# Mutating a nanobody against a bacterial UPF0033 domain-containing protein

The target is a bacterial UPF0033 domain-containing protein: MVWNSDSHYSNTSSGNNATGHDLECDLRGLRCPMNWVRAKVWLETLPAGSVVRLRLDDARGARELPRAAEAEGYAVLDVVHDAKANEWQILLEK

The starting nanobody, numbered sequentially rather than by an antibody scheme: DVQLQASGGGSVQAGGSLRLSCVASQNLLSFVSVGWYRQVPGSQRERVALILDDEALYAGSVEGRFTISRDNAKNSIYLQMNNLKPEDSAVYYCRAENREIYWGQGTQVTVSS

Predicted starting complex, target first:
């Protein structure tokens, strides 16, 4: 099953700092495997079934993290490369 | 406490349409994500459609046929289901998440061939 996001929408909602921070983890600046290690620590603070977004700027991490997450029982819903922001966004379900 | 009330289920012939509604007991903007899951007896609940940070996300099996939307003034989340197939038959649950996950009671959708 393939999940897709409608990337035509930009999120411009006011007050979204709390909303975005609650279910989004910024892993930019970290390289594989530390980005996944940090992500797992954060995921443990959330309920089973949470749907979250990870932000990466490590291309190797963007390839390897989805595989590691699936191996550990997380569902990978989408991997999106945002070339303008020079980042990858990975959607997971815990 | 958060309550979600789903409605709009029913029986329809294959190729038909239904619209599901879910009313939340609090402001939808307090949630990071809202959406719809479905469950067939004996299976795990599966994702159908979510709005996450104002982006709509769909399961591949429903993309192009289903449309999720919300009306913040009415605290309501909708699922427009077009070109329904027998495999879409399930109990449909609305879901909302912030730091907690909240579920509605479900509404049955039955699609006959």
């Amino acid at each position: 099953m393939v999940w897709n996001s409608d990337s035509h929408y930009s999120n411009t909602s006011s007050g979204n700092n709390a909303t975005g921070h609650d279910l989004e983890c910024d892993l930019r600046g970290l390289r594989c495997p530390m980005n996944w290690v940090r992500a797992k620590v954060w995921l443990e603070t959330l309920p089973a079934g949470s749907v979250v977004r990870l932000r990466l700027d490590d291309a190797r991490g963007a390839r390897e993290l989805p595989r590691a997450a699936e191996a550990e029982g997380y569902a990978v819903l989408d991997v999106v490369h945002d070339a303008k922001a020079n980042e990858w966004q990975i959607l997971l379900e815990k | 406490d958060v309550q979600l009330q789903a409605s709009g289920g029913g029986s329809v012939q294959a190729g038909g349409s239904l619209r599901l509604s879910c009313v939340a007991s609090q402001n939808l903007l307090s949630f990071v994500s809202v959406g719809w899951y479905r469950q067939v007896p004996g299976s795990q609940r599966e994702r159908v459609a979510l709005i996450l940070d104002d982006e709509a996300l769909y399961a591949g099996s429903v993309e192009g046929r289903f449309t999720i939307s919300r009306d913040n003034a009415k605290n309501s989340i909708y699922l427009q289901m077009n070109n329904l197939k027998p495999e879409d038959s399930a109990v449909y649950y609305c879901r909302a998440e912030n730091r907690e996950i909240y579920w509605g009671q479900g509404t049955q959708v039955t699609v006959s061939s």

All structures and binding changes here are a model's predictions, not measurements.

## The CDR2 and CDR3 loops

The first mutant was E55F+I101V, and its predicted consequence for binding was a loss. In the starting design, which served as the reference, binder Glu55 in CDR2 formed a salt bridge with target Arg53, and Ile101 in CDR3 rested against target Pro47 and Gly49. Phenylalanine removed the charge and valine shortened the side chain, but the mutant could not be placed reliably on the target, so the cause stayed open.

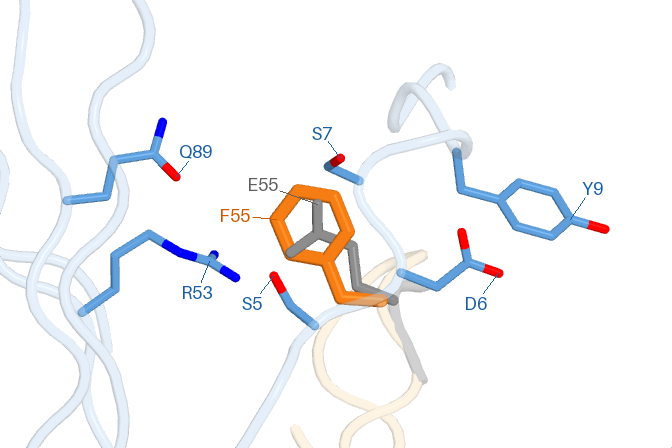
E55F near target Arg53 and Gln89, with the old side chain gray, the new one orange and target residues blue. Throughout, dashed lines are the polar contacts of just the one model drawn; the description keeps to bonds found in a majority of the models.

All told, the E97D+I101V mutant was predicted to bind more weakly. Binder Glu97 in CDR3 had lain against target Leu23 and Ser50, hydrogen bonding to Ser50 and the backbone of Val51. Aspartate keeps the charge but may have been too short to do the same. With no dependable pose, and I101V present again, neither mutation could be singled out.

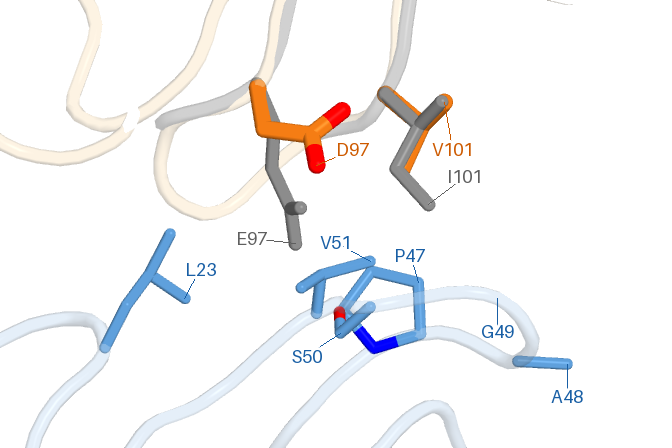
E97D+I101V beside target Leu23 and the stretch from Pro47 to Val51.

L50V+A59Y left the nanobody a weaker predicted binder. In CDR2, Leu50 had touched target Val51, and Ala59 had touched target Met1. One mutation withdrew hydrophobic bulk and the other added a large ring. The model found no convincing complex to show which mattered, and the starting design remained the reference.

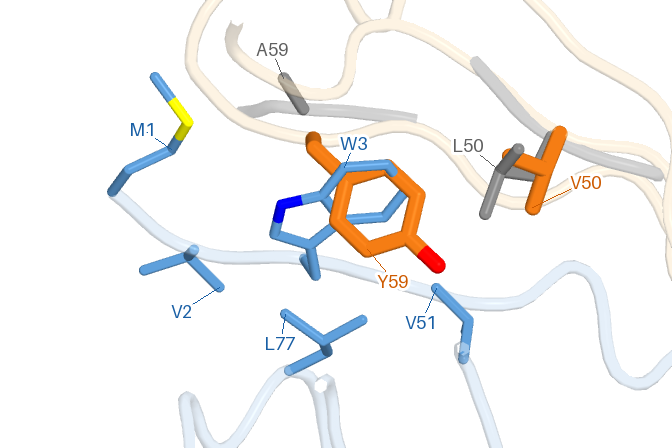
L50V+A59Y near target Met1, Trp3, Val51 and Leu77.

## The middle of CDR2

The L52F mutant was a keeper, predicted to bind far better. Binder Leu52 had only grazed target Val51, Arg53 and Leu91. Phe52 packed against all of them and reached target His21 and Val52, while binder Val32 also gained contact with His21. The broad, flat ring probably covered a surface that leucine had left underfilled. The salt bridge from binder Glu55 to target Arg53 disappeared, so it was evidently dispensable here. This mutant became the reference.

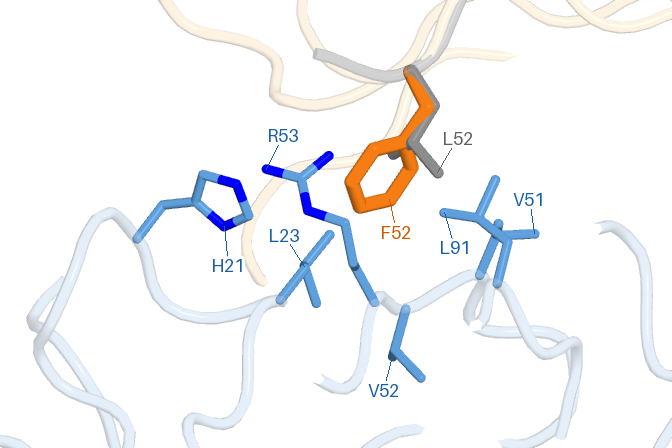
L52F among target His21, Val51, Val52, Arg53 and Leu91.

According to the structural model, L57V left binding about the same. Binder Leu57 now lay against target Asp78, whereas the shorter valine met target Leu91. Framework Arg47 of the binder lost its salt bridge to target Glu93. The changes may have balanced out, and leucine was retained.

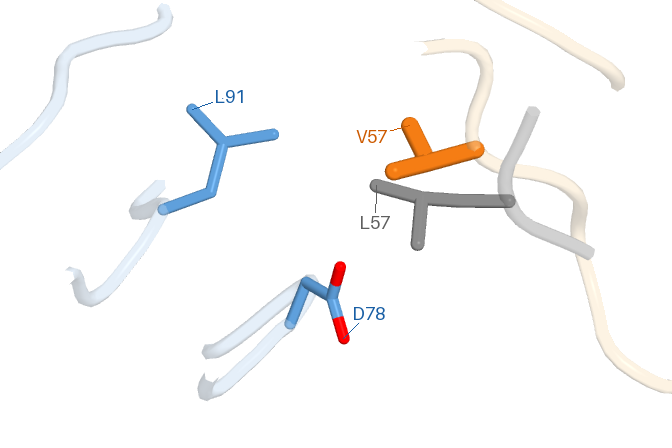
L57V beside target Asp78 and Leu91.

For F52I+I101H, the predicted consequence was a large loss. Isoleucine replaced the ring spanning target His21, Val51 and Leu91, while a more polar histidine replaced the binder side chain resting on target Gly49. No reliable pose emerged. Removing the ring was a plausible cause, given the effect of L52F, but the histidine could also have contributed.

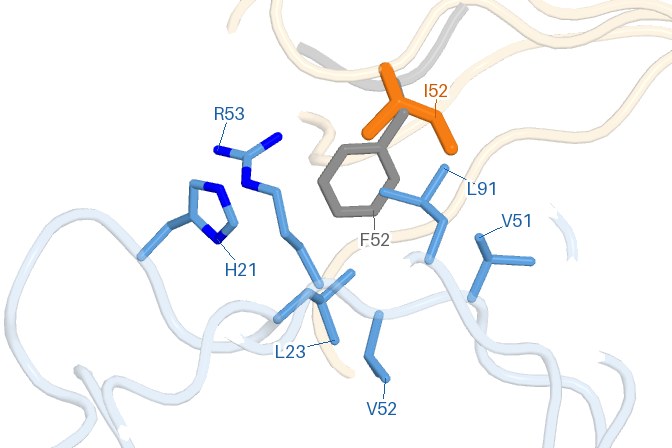
F52I among target His21, Val51, Arg53 and Leu91.

## CDR3 and the target surface it faces

Overall, the N98Y+R99I mutant was predicted to bind much more weakly. Binder Arg99 had packed against target Asp22, while Asn98 only brushed target Leu23. The nanobody shifted, with Tyr98 merely skimming target Asp22 and Leu23, and Ile99 skimming Asp22 and Pro47. A long, positive side chain may suit the acidic Asp22 better than a branched hydrocarbon, although the pair was never separated.

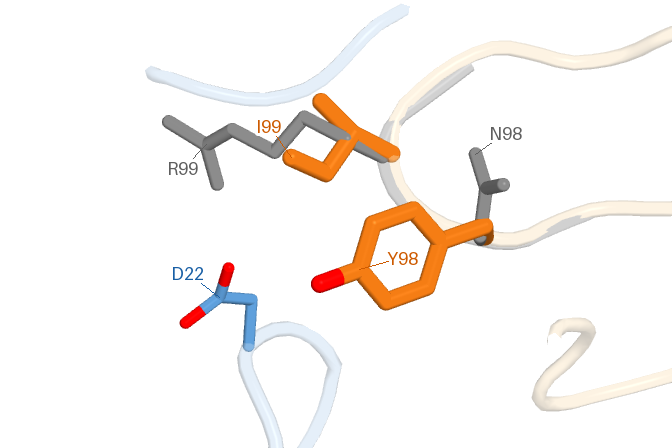
N98Y+R99I near target Asp22.

R95K+E97D made the nanobody a weaker binder in the model. Binder Lys95 preserved arginine's hydrogen bond to the backbone of target Gly49 and added a salt bridge to target Glu93. Binder Asp97 still bonded to the backbone of target Val51, but lost the packing on Leu23 and all contact with Ser50. The pose moved, and binder Leu50 left target Val51. The new salt bridge apparently could not offset these losses, which again suggested that position 97 needed reach.

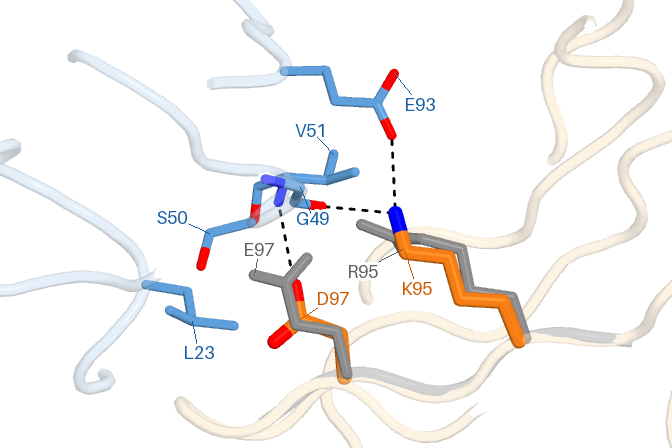
R95K+E97D with target Leu23, Gly49, Ser50, Val51 and Glu93.

## CDR2 and the loops around it

The F52Y+L57D mutant was one to drop, predicted to bind far worse. Tyrosine added a hydroxyl to the closely packed ring at binder position 52, and aspartate put a negative charge where Leu57 had touched target Asp78. Crowding or charge repulsion could each explain the result, but there was no trustworthy pose with which to distinguish them.

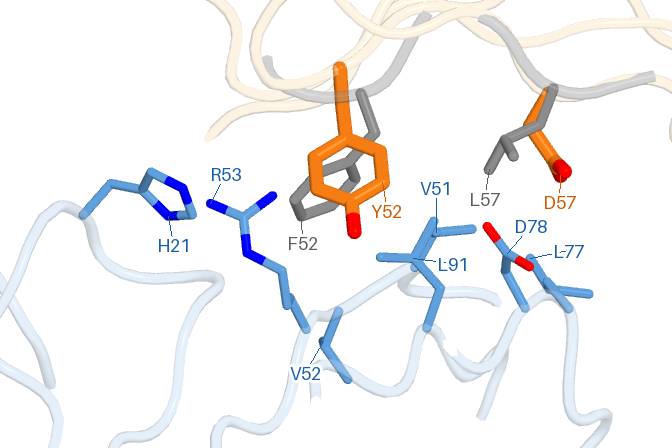
F52Y+L57D near target His21, Val51, Arg53, Asp78 and Leu91.

In the structural model, V32P+E97Q increased binding. Binder Pro32 in CDR1 packed on target His21 and Leu23, just as valine had. Binder Gln97 likewise kept glutamate's packing on target Leu23 and Ser50 and its hydrogen bonds to Ser50 and the Val51 backbone. The contacts therefore did not explain the gain. Proline may have stiffened the loop, or a neutral amide may have been easier to bury than a carboxylate. Both mutations were carried into the new reference.

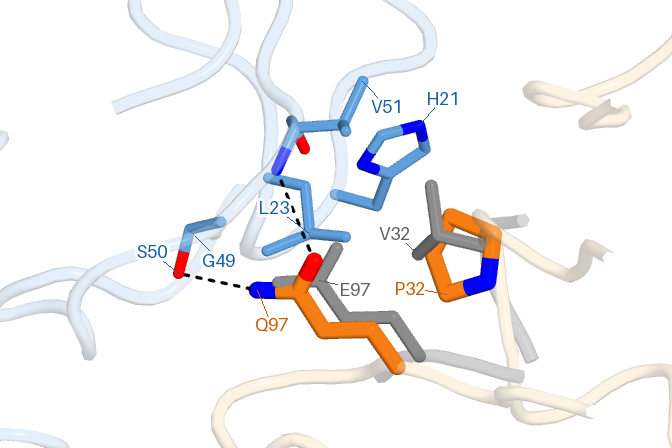
V32P+E97Q beside target His21, Leu23, Ser50 and Val51.

L57V was tried on this background, and its predicted effect was again negligible. Binder Leu57 by now made only glancing contact with target Leu77, Asp78 and Leu91, and valine settled against Leu91. The position seemed to tolerate either aliphatic side chain, and the reference stood.

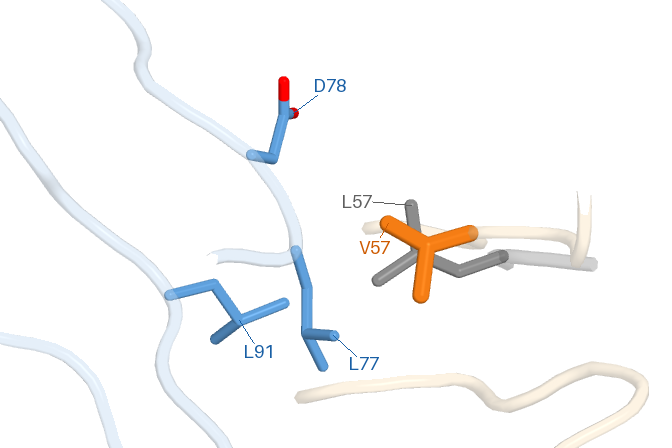
L57V beside target Leu77, Asp78 and Leu91.

## The strands around target Val51 and Arg53

On balance, the F52S mutant was expected to bind more weakly. Binder Phe52 had covered target His21, Leu23, Val51, Val52, Arg53 and Leu91. In a shifted pose, serine packed only on Leu91, though its side chain and backbone hydrogen bonded to Arg53. Binder Glu55 also regained its salt bridge to target Arg53. This single mutation suggested that added polar bonds were a poor trade for the ring's broad packing.

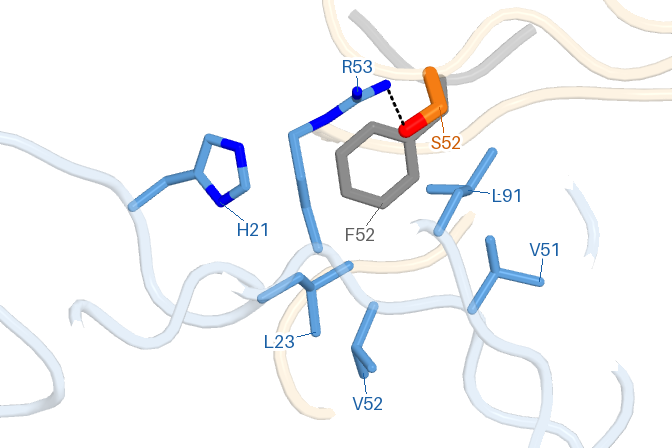
F52S among target His21, Leu23, Val51, Arg53 and Leu91.

F52I+D53S yielded a weaker predicted binder. Binder Ile52 held on to target Val51, Val52 and Leu91 but missed His21, Leu23 and Arg53. Binder Ser53 kept aspartate's hydrogen bond to target His21 but could not form its salt bridge with target Arg53. The pose shifted, breaking hydrogen bonds from binder Tyr37 to target Glu93 and from binder Gln97 to the target Val51 backbone. Either mutation could have begun that rearrangement.

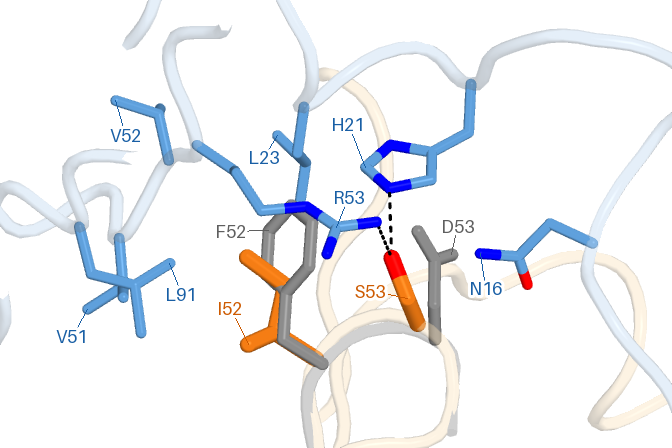
F52I+D53S near target His21, Val51, Val52, Arg53 and Leu91.

The E55R mutant brought neither gain nor loss in predicted binding. Binder Glu55 had sat near the like-charged target Asp78. Arginine formed a salt bridge there, packed on target Val80 and hydrogen bonded to target Gln89, while the pose moved. The contacts looked better but did not account for the flat outcome, and the mutation was not kept.

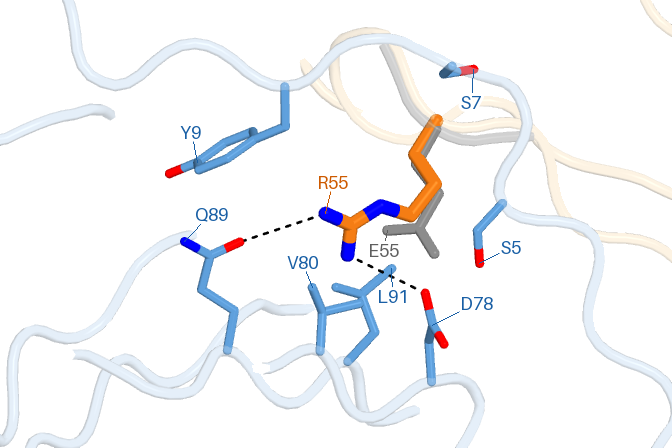
E55R with target Asp78, Val80 and Gln89.

By the model's account, S33V left binding essentially unaffected. Binder Ser33 in CDR1 had scarcely met target Leu23 and Val51, whereas valine packed on Val51. Binder Arg47, Gln97 and Arg99 gained packing on target Glu93, Val51 and Leu46, respectively, but Gln97 lost its hydrogen bond to target Ser50. These changes may have cancelled, and serine stayed.

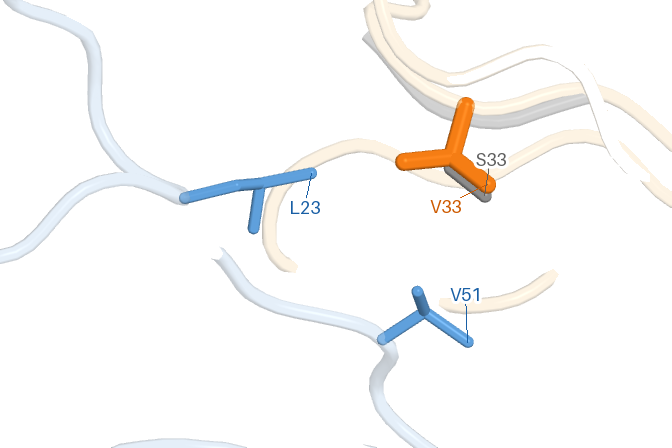
S33V beside target Leu23 and Val51.

For F52V, the computed consequence was a loss of binding. The nanobody shifted, and of the ring's packing partners binder Val52 packed only on target Leu91. Its backbone hydrogen bonded to target Arg53, and the salt bridge from binder Glu55 to that arginine returned. The resemblance to F52S suggested that hydrophobicity alone was insufficient without phenylalanine's size and shape.

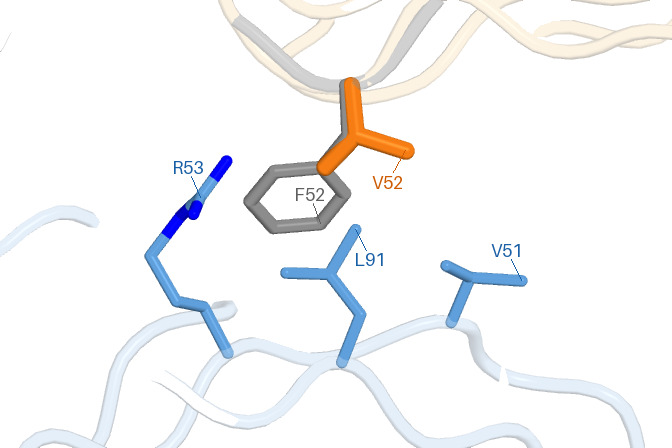
F52V beside target Val51, Arg53 and Leu91.

## The whole interface

The best design carried V32P+L52F+E97Q. It had a confidently modelled interface and was predicted to bind far better than the starting nanobody.

Its sequence: DVQLQASGGGSVQAGGSLRLSCVASQNLLSFPSVGWYRQVPGSQRERVALIFDDEALYAGSVEGRFTISRDNAKNSIYLQMNNLKPEDSAVYYCRAQNREIYWGQGTQVTVSS

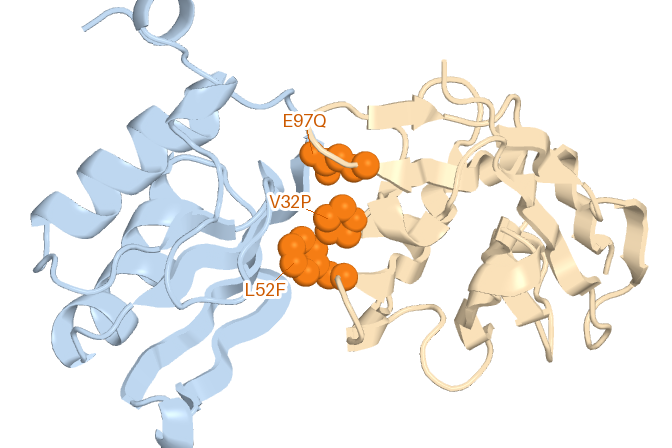
The final complex, with the target pale blue, the binder pale orange and the side chains of V32P+L52F+E97Q as orange spheres.

The predictions favored, above all, phenylalanine at binder position 52, spread over target His21, Leu23, Val51, Val52, Arg53 and Leu91. They also favored proline at binder position 32, against target His21 and Leu23, together with glutamine at 97, long enough to meet target Leu23 while hydrogen bonding to Ser50 and the Val51 backbone.

Around this core, binder Asp53 paired with target Arg53 and His21, framework Tyr37 and Arg47 held target Glu93, and binder Arg95, Ile101 and Arg99 met target Gly49 and Asp22. None of these binder residues was varied alone, so their individual worth remained uncertain. Binder positions 33, 55 and 57 accepted some changes without predicted benefit.

The predictions argued most clearly against smaller side chains at binder position 52. On the weaker evidence of double mutants, they also discouraged aspartate at 97, F52Y+L57D and N98Y+R99I. Extra salt bridges never sufficed to improve a design, and the modelled target was best served by broad aromatic packing with its surrounding hydrogen bonds intact.